# Substitutions in a nanobody against a Cohaesibacter FluMu domain protein

The target was the Mu-like prophage FluMu N-terminal domain-containing protein from Cohaesibacter.

Target sequence: MTDKKTYPVLSAVRHNGTLYKPDDPEHDSITLTEKEANQLLKLKVIGEPAHEDTDEATGSEPSLSDEERKRVIINVLPQLKSDTDLTKAGEPKVSVIEKLVGFDVSADEVKAIWADVQAQSAALKVDPQSE

Starting nanobody, numbered sequentially: QVQLVESGGGVVQPGRSLRLSCAASGFTSYYPYEGWYRQAPGKQRELVAYILAGAGFTRYADSVKGRFTISRDNSKNTMYLQMNSLKPEDTAVYYCARSRRLYSYRIYWGQGTQVTVSS

Backbone model:
């Protein structure tokens, strides 16, 4: 399975018939494999994805702790529609989760969180202990 | 064309309050991150607060925590910043912002509204 990432567009580029431009709010980012991205990165047509917390350019862009990340993902789960936002296996679609939270998630991560939430819901009425 | 329009800035004495509003128009895609940034003369623009409303998540810069509250009115597509107990250090141009991603190179900015806190 080919891994793809989303890159900010820095200069106008046409990819698979679609024109991407930094000033087009519908096409200001582009999803590419690593191989596709390497050439465009070298040409400075796209930028590196922001995926670490640094204050070099704009001051503090906060990074989420692992616990905060998990909480954000859990909190968007009630918005999922069972007929369109779940896989055939009944698990949340990764692409839908990524749109709702605004950061990349993995299938393994979503699957684990989903399983925990389903198990926790089933257990809450049986045992009034904490947590 | 997308637009973010701030309002509610002004000149106030220390200890007073202001409420900023940010009205959004022209956005056809979902932008999960909405926030306020500020820039004092001679300084870099800094994050004040952001909200990820779909997840019920907010974050504040340490310098404003406990004094400022970010909120959103979904029916009006408008974001607010309630600023209480204002200090001279809060003097800046305040910008509202939207982004599709938490760690984005592309942030949509408003034009800014001036907040001045002085006796």
């Amino acid at each position: 399975m080919t891994d793809k990432k989303t890159y900010p567009v820095l200069s106008a580029v046409r990819h698979n018939g679609t024109l991407y431009k930094p000033d087009d709010p519908e096409h200001d980012s582009i999803t590419l494999t690593e191989k596709e991205a390497n050439q465009l990165l070298k040409l400075k047509v796209i930028g590196e994805p922001a995926h670490e917390d640094t204050d070099e350019a704009t001051g503090s862009e906060p990074s989420l702790s692992d616990e905060e990340r998990k909480r954000v993902i859990i909190n968007v789960l009630p918005q999922l529609k069972s007929d369109t936002d779940l896989t055939k296996a009944g698990e949340p679609k990764v692409s839908v989760i990524e749109k709702l939270v605004g950061f990349d998630v993995s299938a393994d991560e979503v699957k684990a969180i989903w399983a925990d939430v389903q198990a926790q819901s089933a257990a809450l009425k049986v045992d009034p202990q904490s947590e | 064309q997308v637009q973010l329009v701030e309002s509610g800035g002004g000149v106030v004495q220390p200890g007073r309050s202001l409420r900023l509003s940010c009205a959004a128009s022209g956005f056809t895609s979902y932008y999960p991150y909405e926030g306020w940034y500020r820039q004092a003369p001679g300084k870099q623009r800094e994050l004040v607060a952001y909200i990820l409303a779909g997840a019920g998540f907010t974050r504040y810069a340490d310098s404003v925590k406990g004094r400022f509250t970010i909120s959103r009115d979904n029916s009006k597509n408008t974001m607010y910043l309630q600023m209480n107990s204002l200090k001279p250090e809060d003097t800046a141009v305040y910008y509202c912002a939207r982004s599709r991603r938490l760690y984005s190179y592309r942030i949509y900015w408003g034009q800014g509204t001036q907040v001045t806190v002085s006796s």

The structures and binding effects described here were all computed, and none was measured.

## Trial 1: A55->F

The substitution A55->F in CDR2 was expected to hurt. The alanine had rested against V72 on a target helix, with its backbone hydrogen-bonded to target N75. With phenylalanine there, the nanobody could not be placed reliably. A backbone held so near a helix probably left little room for an aromatic ring.

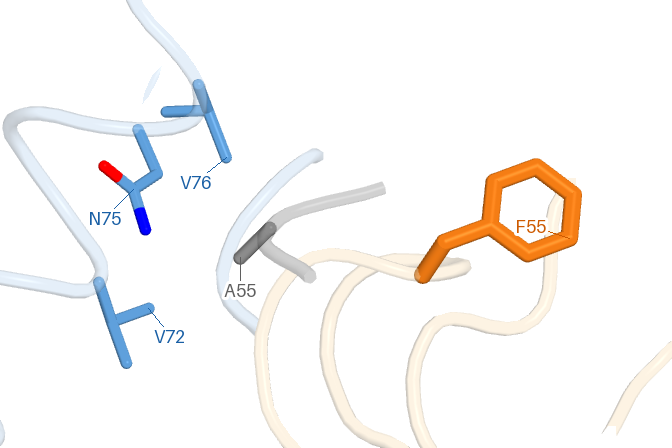
A55->F overlaid on the earlier pose beside target V72, N75 and V76, with the old side chain gray, the new one orange and target residues blue. These views use one predicted model apiece and draw its polar contacts as dashes; the text counts only contacts that most of the models share.

## Trial 2: T28->Y and R100->S

With T28->Y in CDR1 and R100->S in CDR3, the modelled interface deteriorated. Binder T28 had hydrogen-bonded to target E26, while binder R100 had grazed a patch that included the target's acidic E26 and D28. No dependable pose emerged. Disturbing the hydrogen bond or removing a positive charge near those acids could each have been responsible.

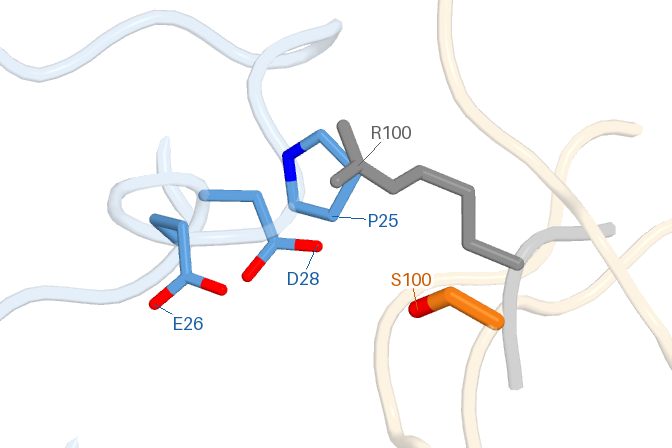
R100->S near target P25, E26 and D28.

## Trial 3: S29->G, E34->Q and R106->N

Combining S29->G and E34->Q in CDR1 with R106->N in CDR3 was expected to hurt. In the starting nanobody, S29 had hydrogen-bonded to target E26, E34 had lacked a consistent partner, and R106 had only brushed target D28. The variant's placement was uncertain. Glycine removed a hydroxyl and may have loosened the loop, although its effect could not be separated from the others.

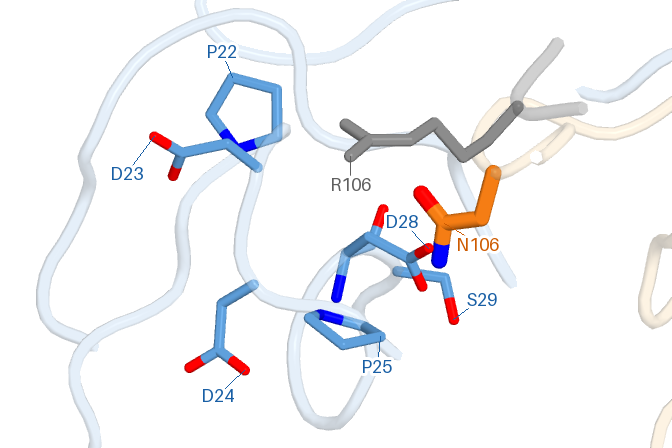
R106->N overlaid on the earlier pose, near target P22 to P25, D28 and S29.

## Trial 4: F57->Y

The modelled interface deteriorated with F57->Y in CDR2. The phenylalanine had lain against target L64, E68 and V72, where a loop ran into a helix. Tyrosine added only a hydroxyl, yet the complex no longer had a well-defined arrangement. This largely nonpolar contact seemed to suit a plain ring better.

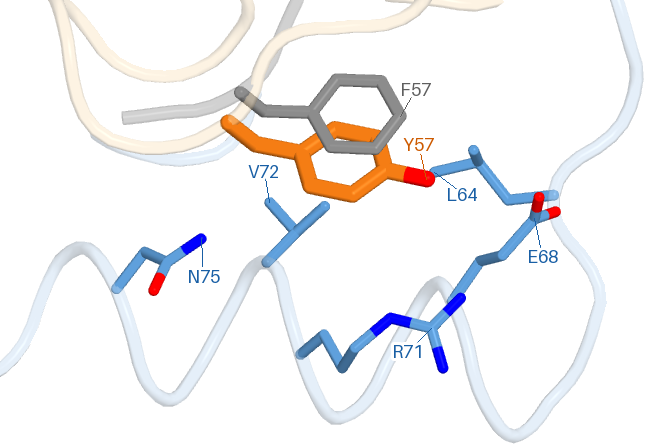
F57->Y among target L64, E68, R71, V72 and N75.

## Trial 5: G54->A

The substitution G54->A in CDR2 was expected to help, and this variant replaced the starting design as the incumbent. Both glycine and alanine made a backbone hydrogen bond to target Q79, though the nanobody shifted on the target. No new contact at this position explained the gain. Alanine allows fewer backbone conformations, so it may have steadied the loop against the helix.

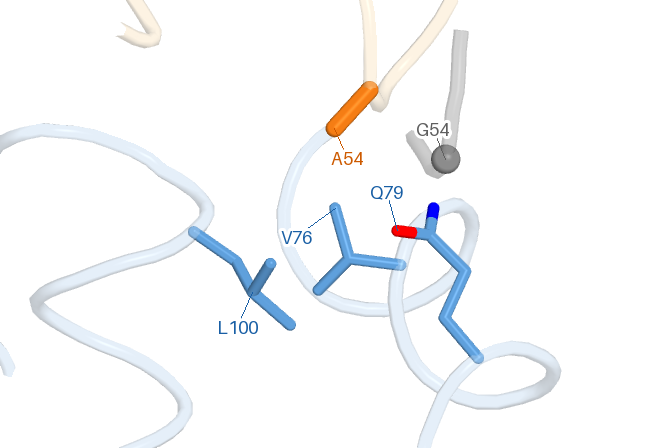
G54->A beside target V76, Q79 and L100.

## Trial 6: A55->F and R59->I

Pairing A55->F with R59->I in CDR2 made the modelled interface deteriorate sharply. Binder A55 had still been touching target V72 and N75. Binder R59 had formed a salt bridge with target E68 and hydrogen bonds to the backbone of target P62 and S63, none of which an isoleucine side chain could supply. The variant had no trustworthy pose, plausibly because those losses compounded crowding at position 55.

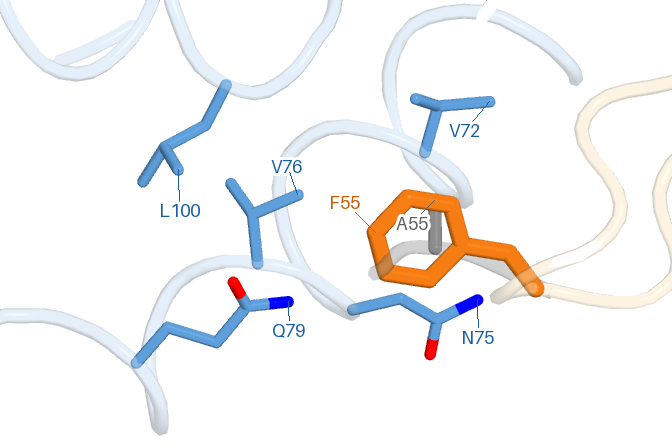
A55->F with target V72, N75, V76, Q79 and L100.

## Trial 7: S29->G and R101->N

Together, S29->G in CDR1 and R101->N in CDR3 were expected to hurt badly. In the incumbent, S29 had leaned on target D23 and R101 had made a salt bridge with target D104. The new contacts could not be established. Asparagine, short and neutral, could not preserve the charge pair, which was a likely cost, although the glycine may have contributed.

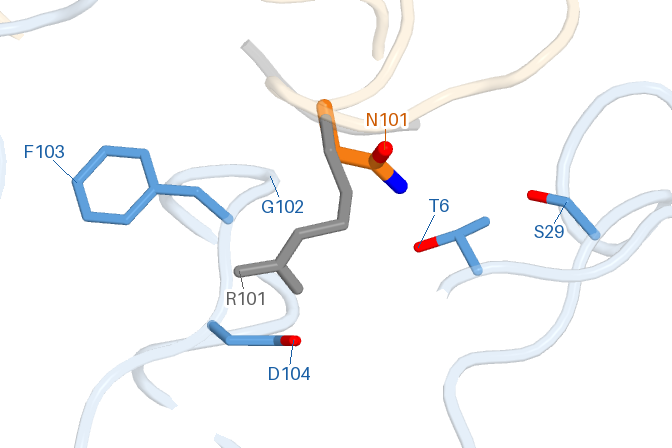
R101->N near target G102, F103 and D104.

## Trial 8: R106->K

The substitution R106->K in CDR3 left the modelled interface essentially unchanged in quality, and the incumbent stayed. The arginine had had no persistent partner, whereas the lysine formed a salt bridge with target D28. Exposed charge pairs often gain little over their interactions with water, which may be why this one brought no clear benefit.

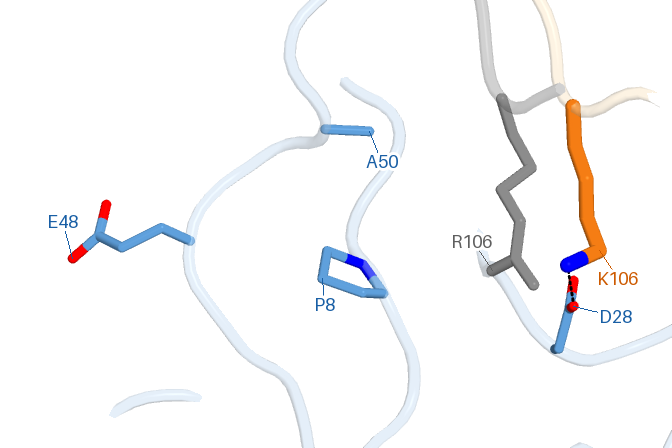
R106->K with target P8, D28, E48 and A50.

## Trial 9: E34->Q and L102->M

With E34->Q in CDR1 and L102->M in CDR3, the modelled interface improved, and both were carried forward. Methionine kept the leucine's packing against target L64 and its main-chain hydrogen bond with target G102. Neither residue at binder position 34 held a steady contact. The pose shifted, however, and binder A54 came to rest on target L100.

The more flexible methionine may have allowed a better fit, or glutamine may have helped by removing a negative charge from a binder facing an acidic surface. The trial did not distinguish these possibilities.

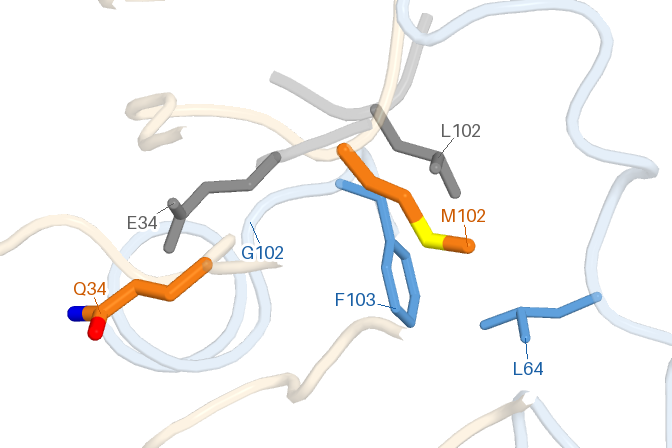
L102->M and E34->Q, with target L64, G102 and F103.

## Trial 10: Y50->V and I107->R

The modelled interface deteriorated severely with Y50->V in CDR2 and I107->R in CDR3. Valine lost the tyrosine's light contact with target E61 and L64. Arginine, replacing an isoleucine that had skimmed target T58, made salt bridges with target D55 and E61.

The nanobody also moved. Its Y33 reached target V101 and G102, but its P32 left target G102 and its A54 left target L100. The new charge pairs apparently did not compensate for the rearranged packing.

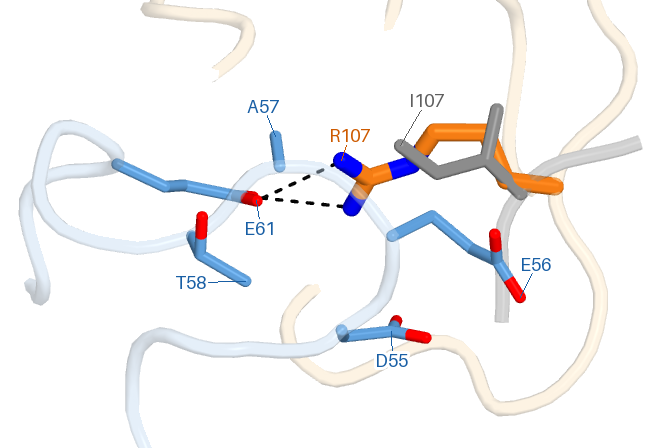
I107->R beside target D55 to T58 and E61.

## Trial 11: I107->V

On its own, I107->V in CDR3 was expected to hurt considerably. Removing a methyl group ended the faint contact with target T58, and the pose shifted, bringing binder P32 against target V101. These small changes did not account for so large an effect, although the longer side chain may have helped to seat CDR3.

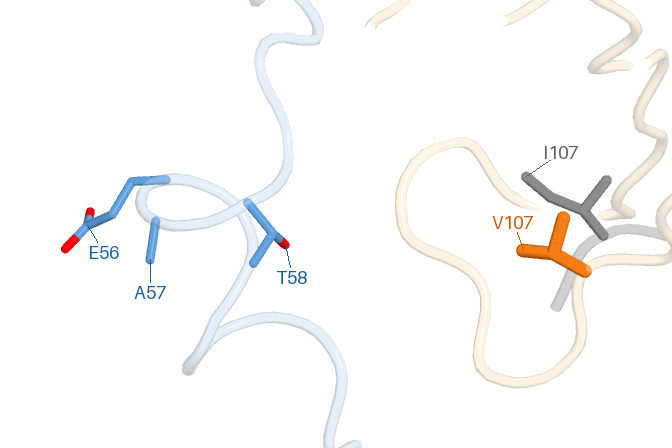
I107->V near target E56, A57 and T58.

## Trial 12: Y50->V and R59->H

The CDR2 pair Y50->V and R59->H made the modelled interface deteriorate greatly. Binder Y50 had lightly touched target E61 and L64, and binder R59 had paired with target E68. No reliable arrangement was found for the variant. Histidine, shorter and mostly uncharged, probably could not sustain the salt bridge, and losing the tyrosine ring may have added to the damage.

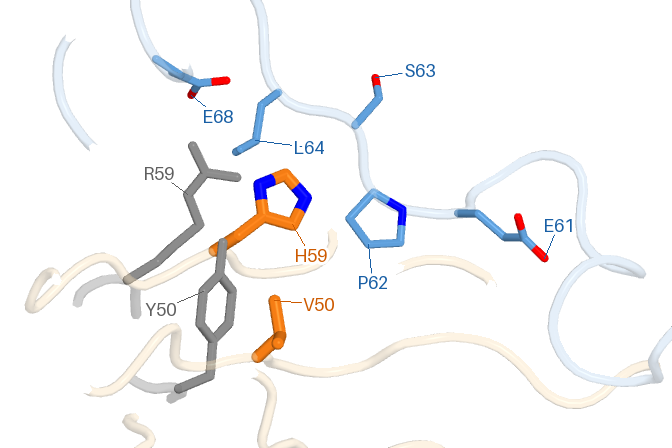
R59->H and Y50->V, with target E61 to L64 and E68.

## Trial 13: R106->N

The substitution R106->N in CDR3 was expected to make little difference, and it was not kept. The arginine had hovered at the edge of target P22, D23 and D28, and asparagine hydrogen-bonded to that D28. In a shifted pose, binder Q1 and V2 met target L10, while binder A54 lost target L100. Taken with the lysine result, this suggested a tolerant position where bonding to target D28 brought little net gain.

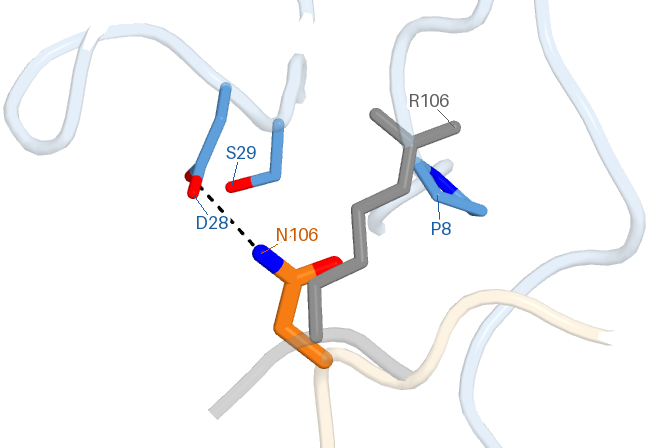
R106->N near target P8, D28 and S29, with the earlier binder overlaid on the new pose.

## Trial 14: T28->Y, S29->N and F57->R

Introducing T28->Y and S29->N in CDR1 along with F57->R in CDR2 was expected to hurt severely. Binder T28 and S29 had both hydrogen-bonded to target E26, and binder F57 had covered target L64, E68 and V72. The variant could not be positioned with confidence. Arginine probably made a poor cover for the nonpolar residues, even with a glutamate nearby, but the CDR1 changes could also have mattered.

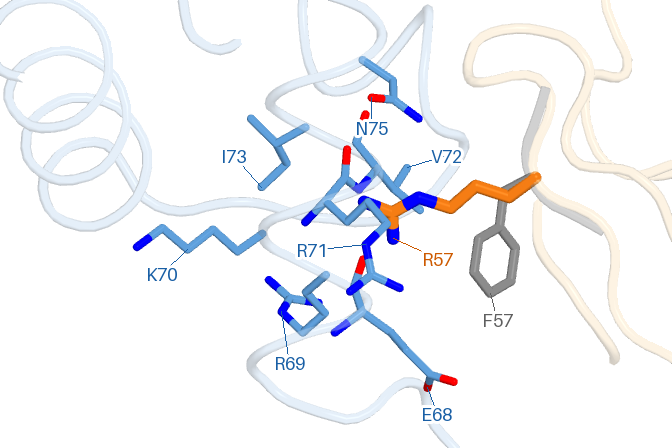
F57->R overlaid on the earlier pose, beside target E68 to I73 and N75.

## Trial 15: F57->Y

When F57->Y in CDR2 was tried on the current incumbent, the modelled interface deteriorated. This time the contacts could be read: tyrosine retained the packing against target L64, E68 and V72 and added a hydrogen bond to that E68, while binder P32 gained target V101. The contacts alone therefore did not explain the loss. Stripping water from the hydroxyl may have cost more than the bond returned, which would also fit trial 4.

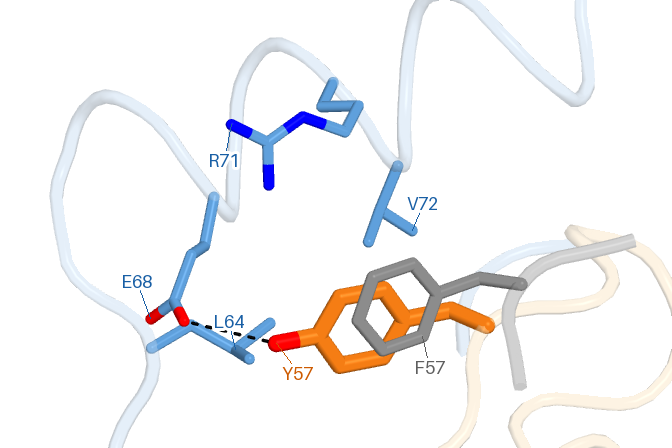
F57->Y against target L64, E68, R71 and V72.

## Trial 16: Y30->F, S104->Y and I107->L

The combination of Y30->F in CDR1 with S104->Y and I107->L in CDR3 was expected to help, and it became the incumbent. Binder F30 stayed on target L100, giving up the tyrosine's hydrogen bond to that residue's backbone and its contact with target K99. Binder position 104 exchanged a glancing contact with target D53 for one with T58. Leucine packed against target T58, which isoleucine had scarcely reached.

Elsewhere, binder P32 gained target V101 and binder R101 lost its packing against target F103. A better nonpolar fit at position 107 would agree with the valine and arginine results, but none of these substitutions was tested alone.

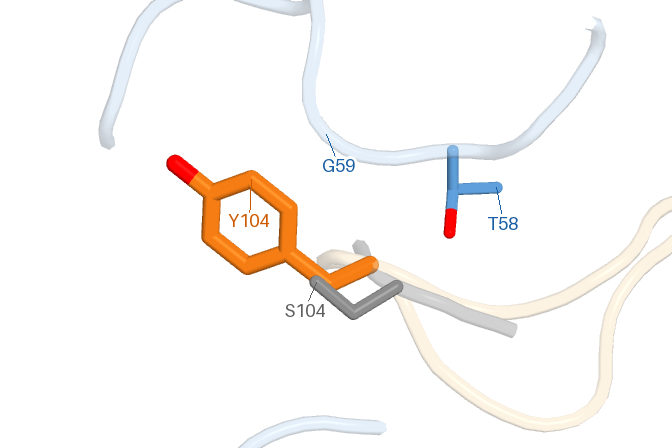
S104->Y near target T58 and G59, with the earlier binder overlaid on the new pose.

## Trial 17: Y33->S, Y103->T and Y105->Q

With Y33->S in CDR1 and Y103->T and Y105->Q in CDR3, the modelled interface deteriorated. Binder Y33 had packed against and hydrogen-bonded to target E61, which serine hardly reached. Binder Y103 had lain on target S63 and F103 and bonded to the backbone of target L64, whereas threonine merely brushed target E61 and G102. Glutamine lost the marginal contacts of binder Y105.

The binder's framework L47 also lost target E61. Binder R101 and M102 picked up packing against target F103, and M102 against target P62, but this apparently could not replace the aromatic rings.

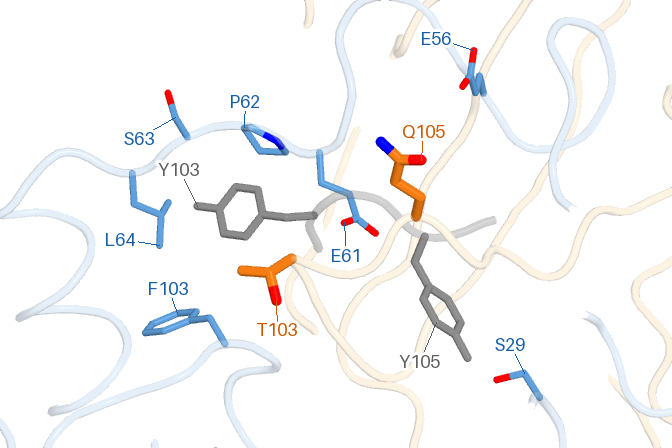
Y103->T and Y105->Q, with target S29, E56, E61 to L64 and F103.

## Trial 18: A54->G, R101->Y and Y104->T

Making A54->G in CDR2 together with R101->Y and Y104->T in CDR3 was expected to hurt greatly. In the incumbent, A54 had contacted target Q79 and L100, R101 had made a backbone hydrogen bond to target T58 and a salt bridge with target D104, and Y104 had grazed target T58. No convincing pose remained. Reversing the helpful alanine substitution and removing the arginine's charge were both plausible causes.

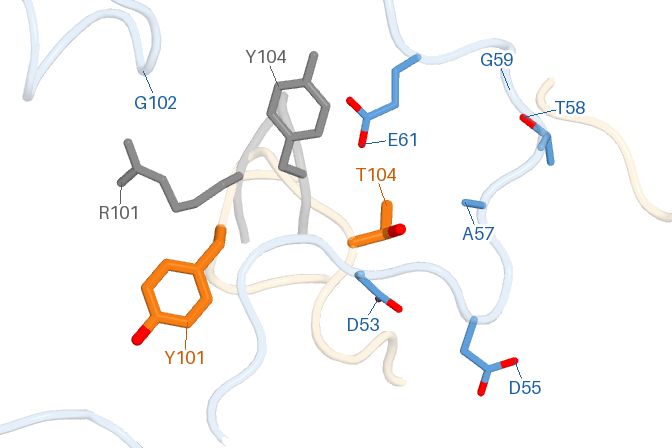
R101->Y and Y104->T, with target D53, D55, T58, E61 and G102.

## The final design

The best design was the incumbent from trial 16, carrying Y30->F, E34->Q, G54->A, L102->M, S104->Y and I107->L. Its modelled interface was much improved over the start and was predicted with moderate confidence.

Final sequence: QVQLVESGGGVVQPGRSLRLSCAASGFTSFYPYQGWYRQAPGKQRELVAYILAAAGFTRYADSVKGRFTISRDNSKNTMYLQMNSLKPEDTAVYYCARSRRMYYYRLYWGQGTQVTVSS

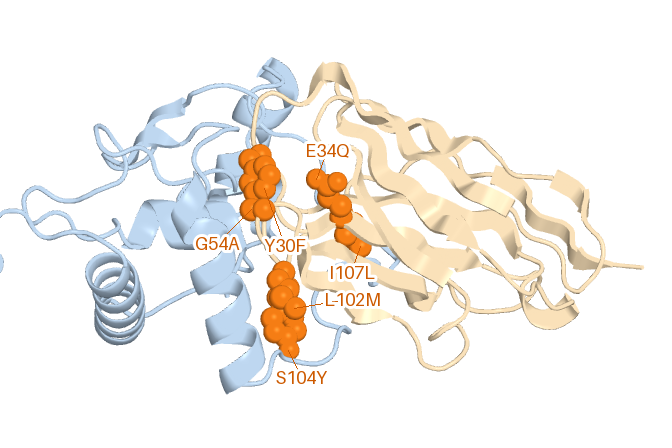
The final complex, with the target pale blue, the binder pale orange and the side chains that differ from the start as orange spheres.

## What the predictions favored

Along the target helix from E68 to Q79, the predictions favored small residues and a nonpolar ring in CDR2. Binder A54 and A55 made backbone hydrogen bonds to target Q79 and N75, respectively, and binder F57 covered target L64, E68, R71 and V72. These preferences had direct support from single substitutions: alanine over glycine at 54, alanine over phenylalanine at 55, and phenylalanine over tyrosine at 57.

Around this core, the favored design laid nonpolar side chains on the target: binder F30 on L100, P32 on V101 and G102, M102 on L64, and L107 on T58. Binder tyrosines Y33 and Y103 combined packing with hydrogen bonds along the target loop from E61 to L64. Long, positive side chains met the target's acids, binder R59 pairing with E68, R100 with D28 and R101 with D104. Every variant lacking one of those arginines fared worse, though each carried other substitutions too.

The predictions argued against bulk at binder position 55, added polarity at 57, shortening to valine at 107, and removing the interface tyrosines together. Position 106 tolerated lysine and asparagine. Extra polar bonds were a poor guide to predicted binding, since new ones at 57, 106 and 107 came with no improvement. The favored changes were mostly conservative, preserving the established salt bridges while modestly adjusting the packing around them.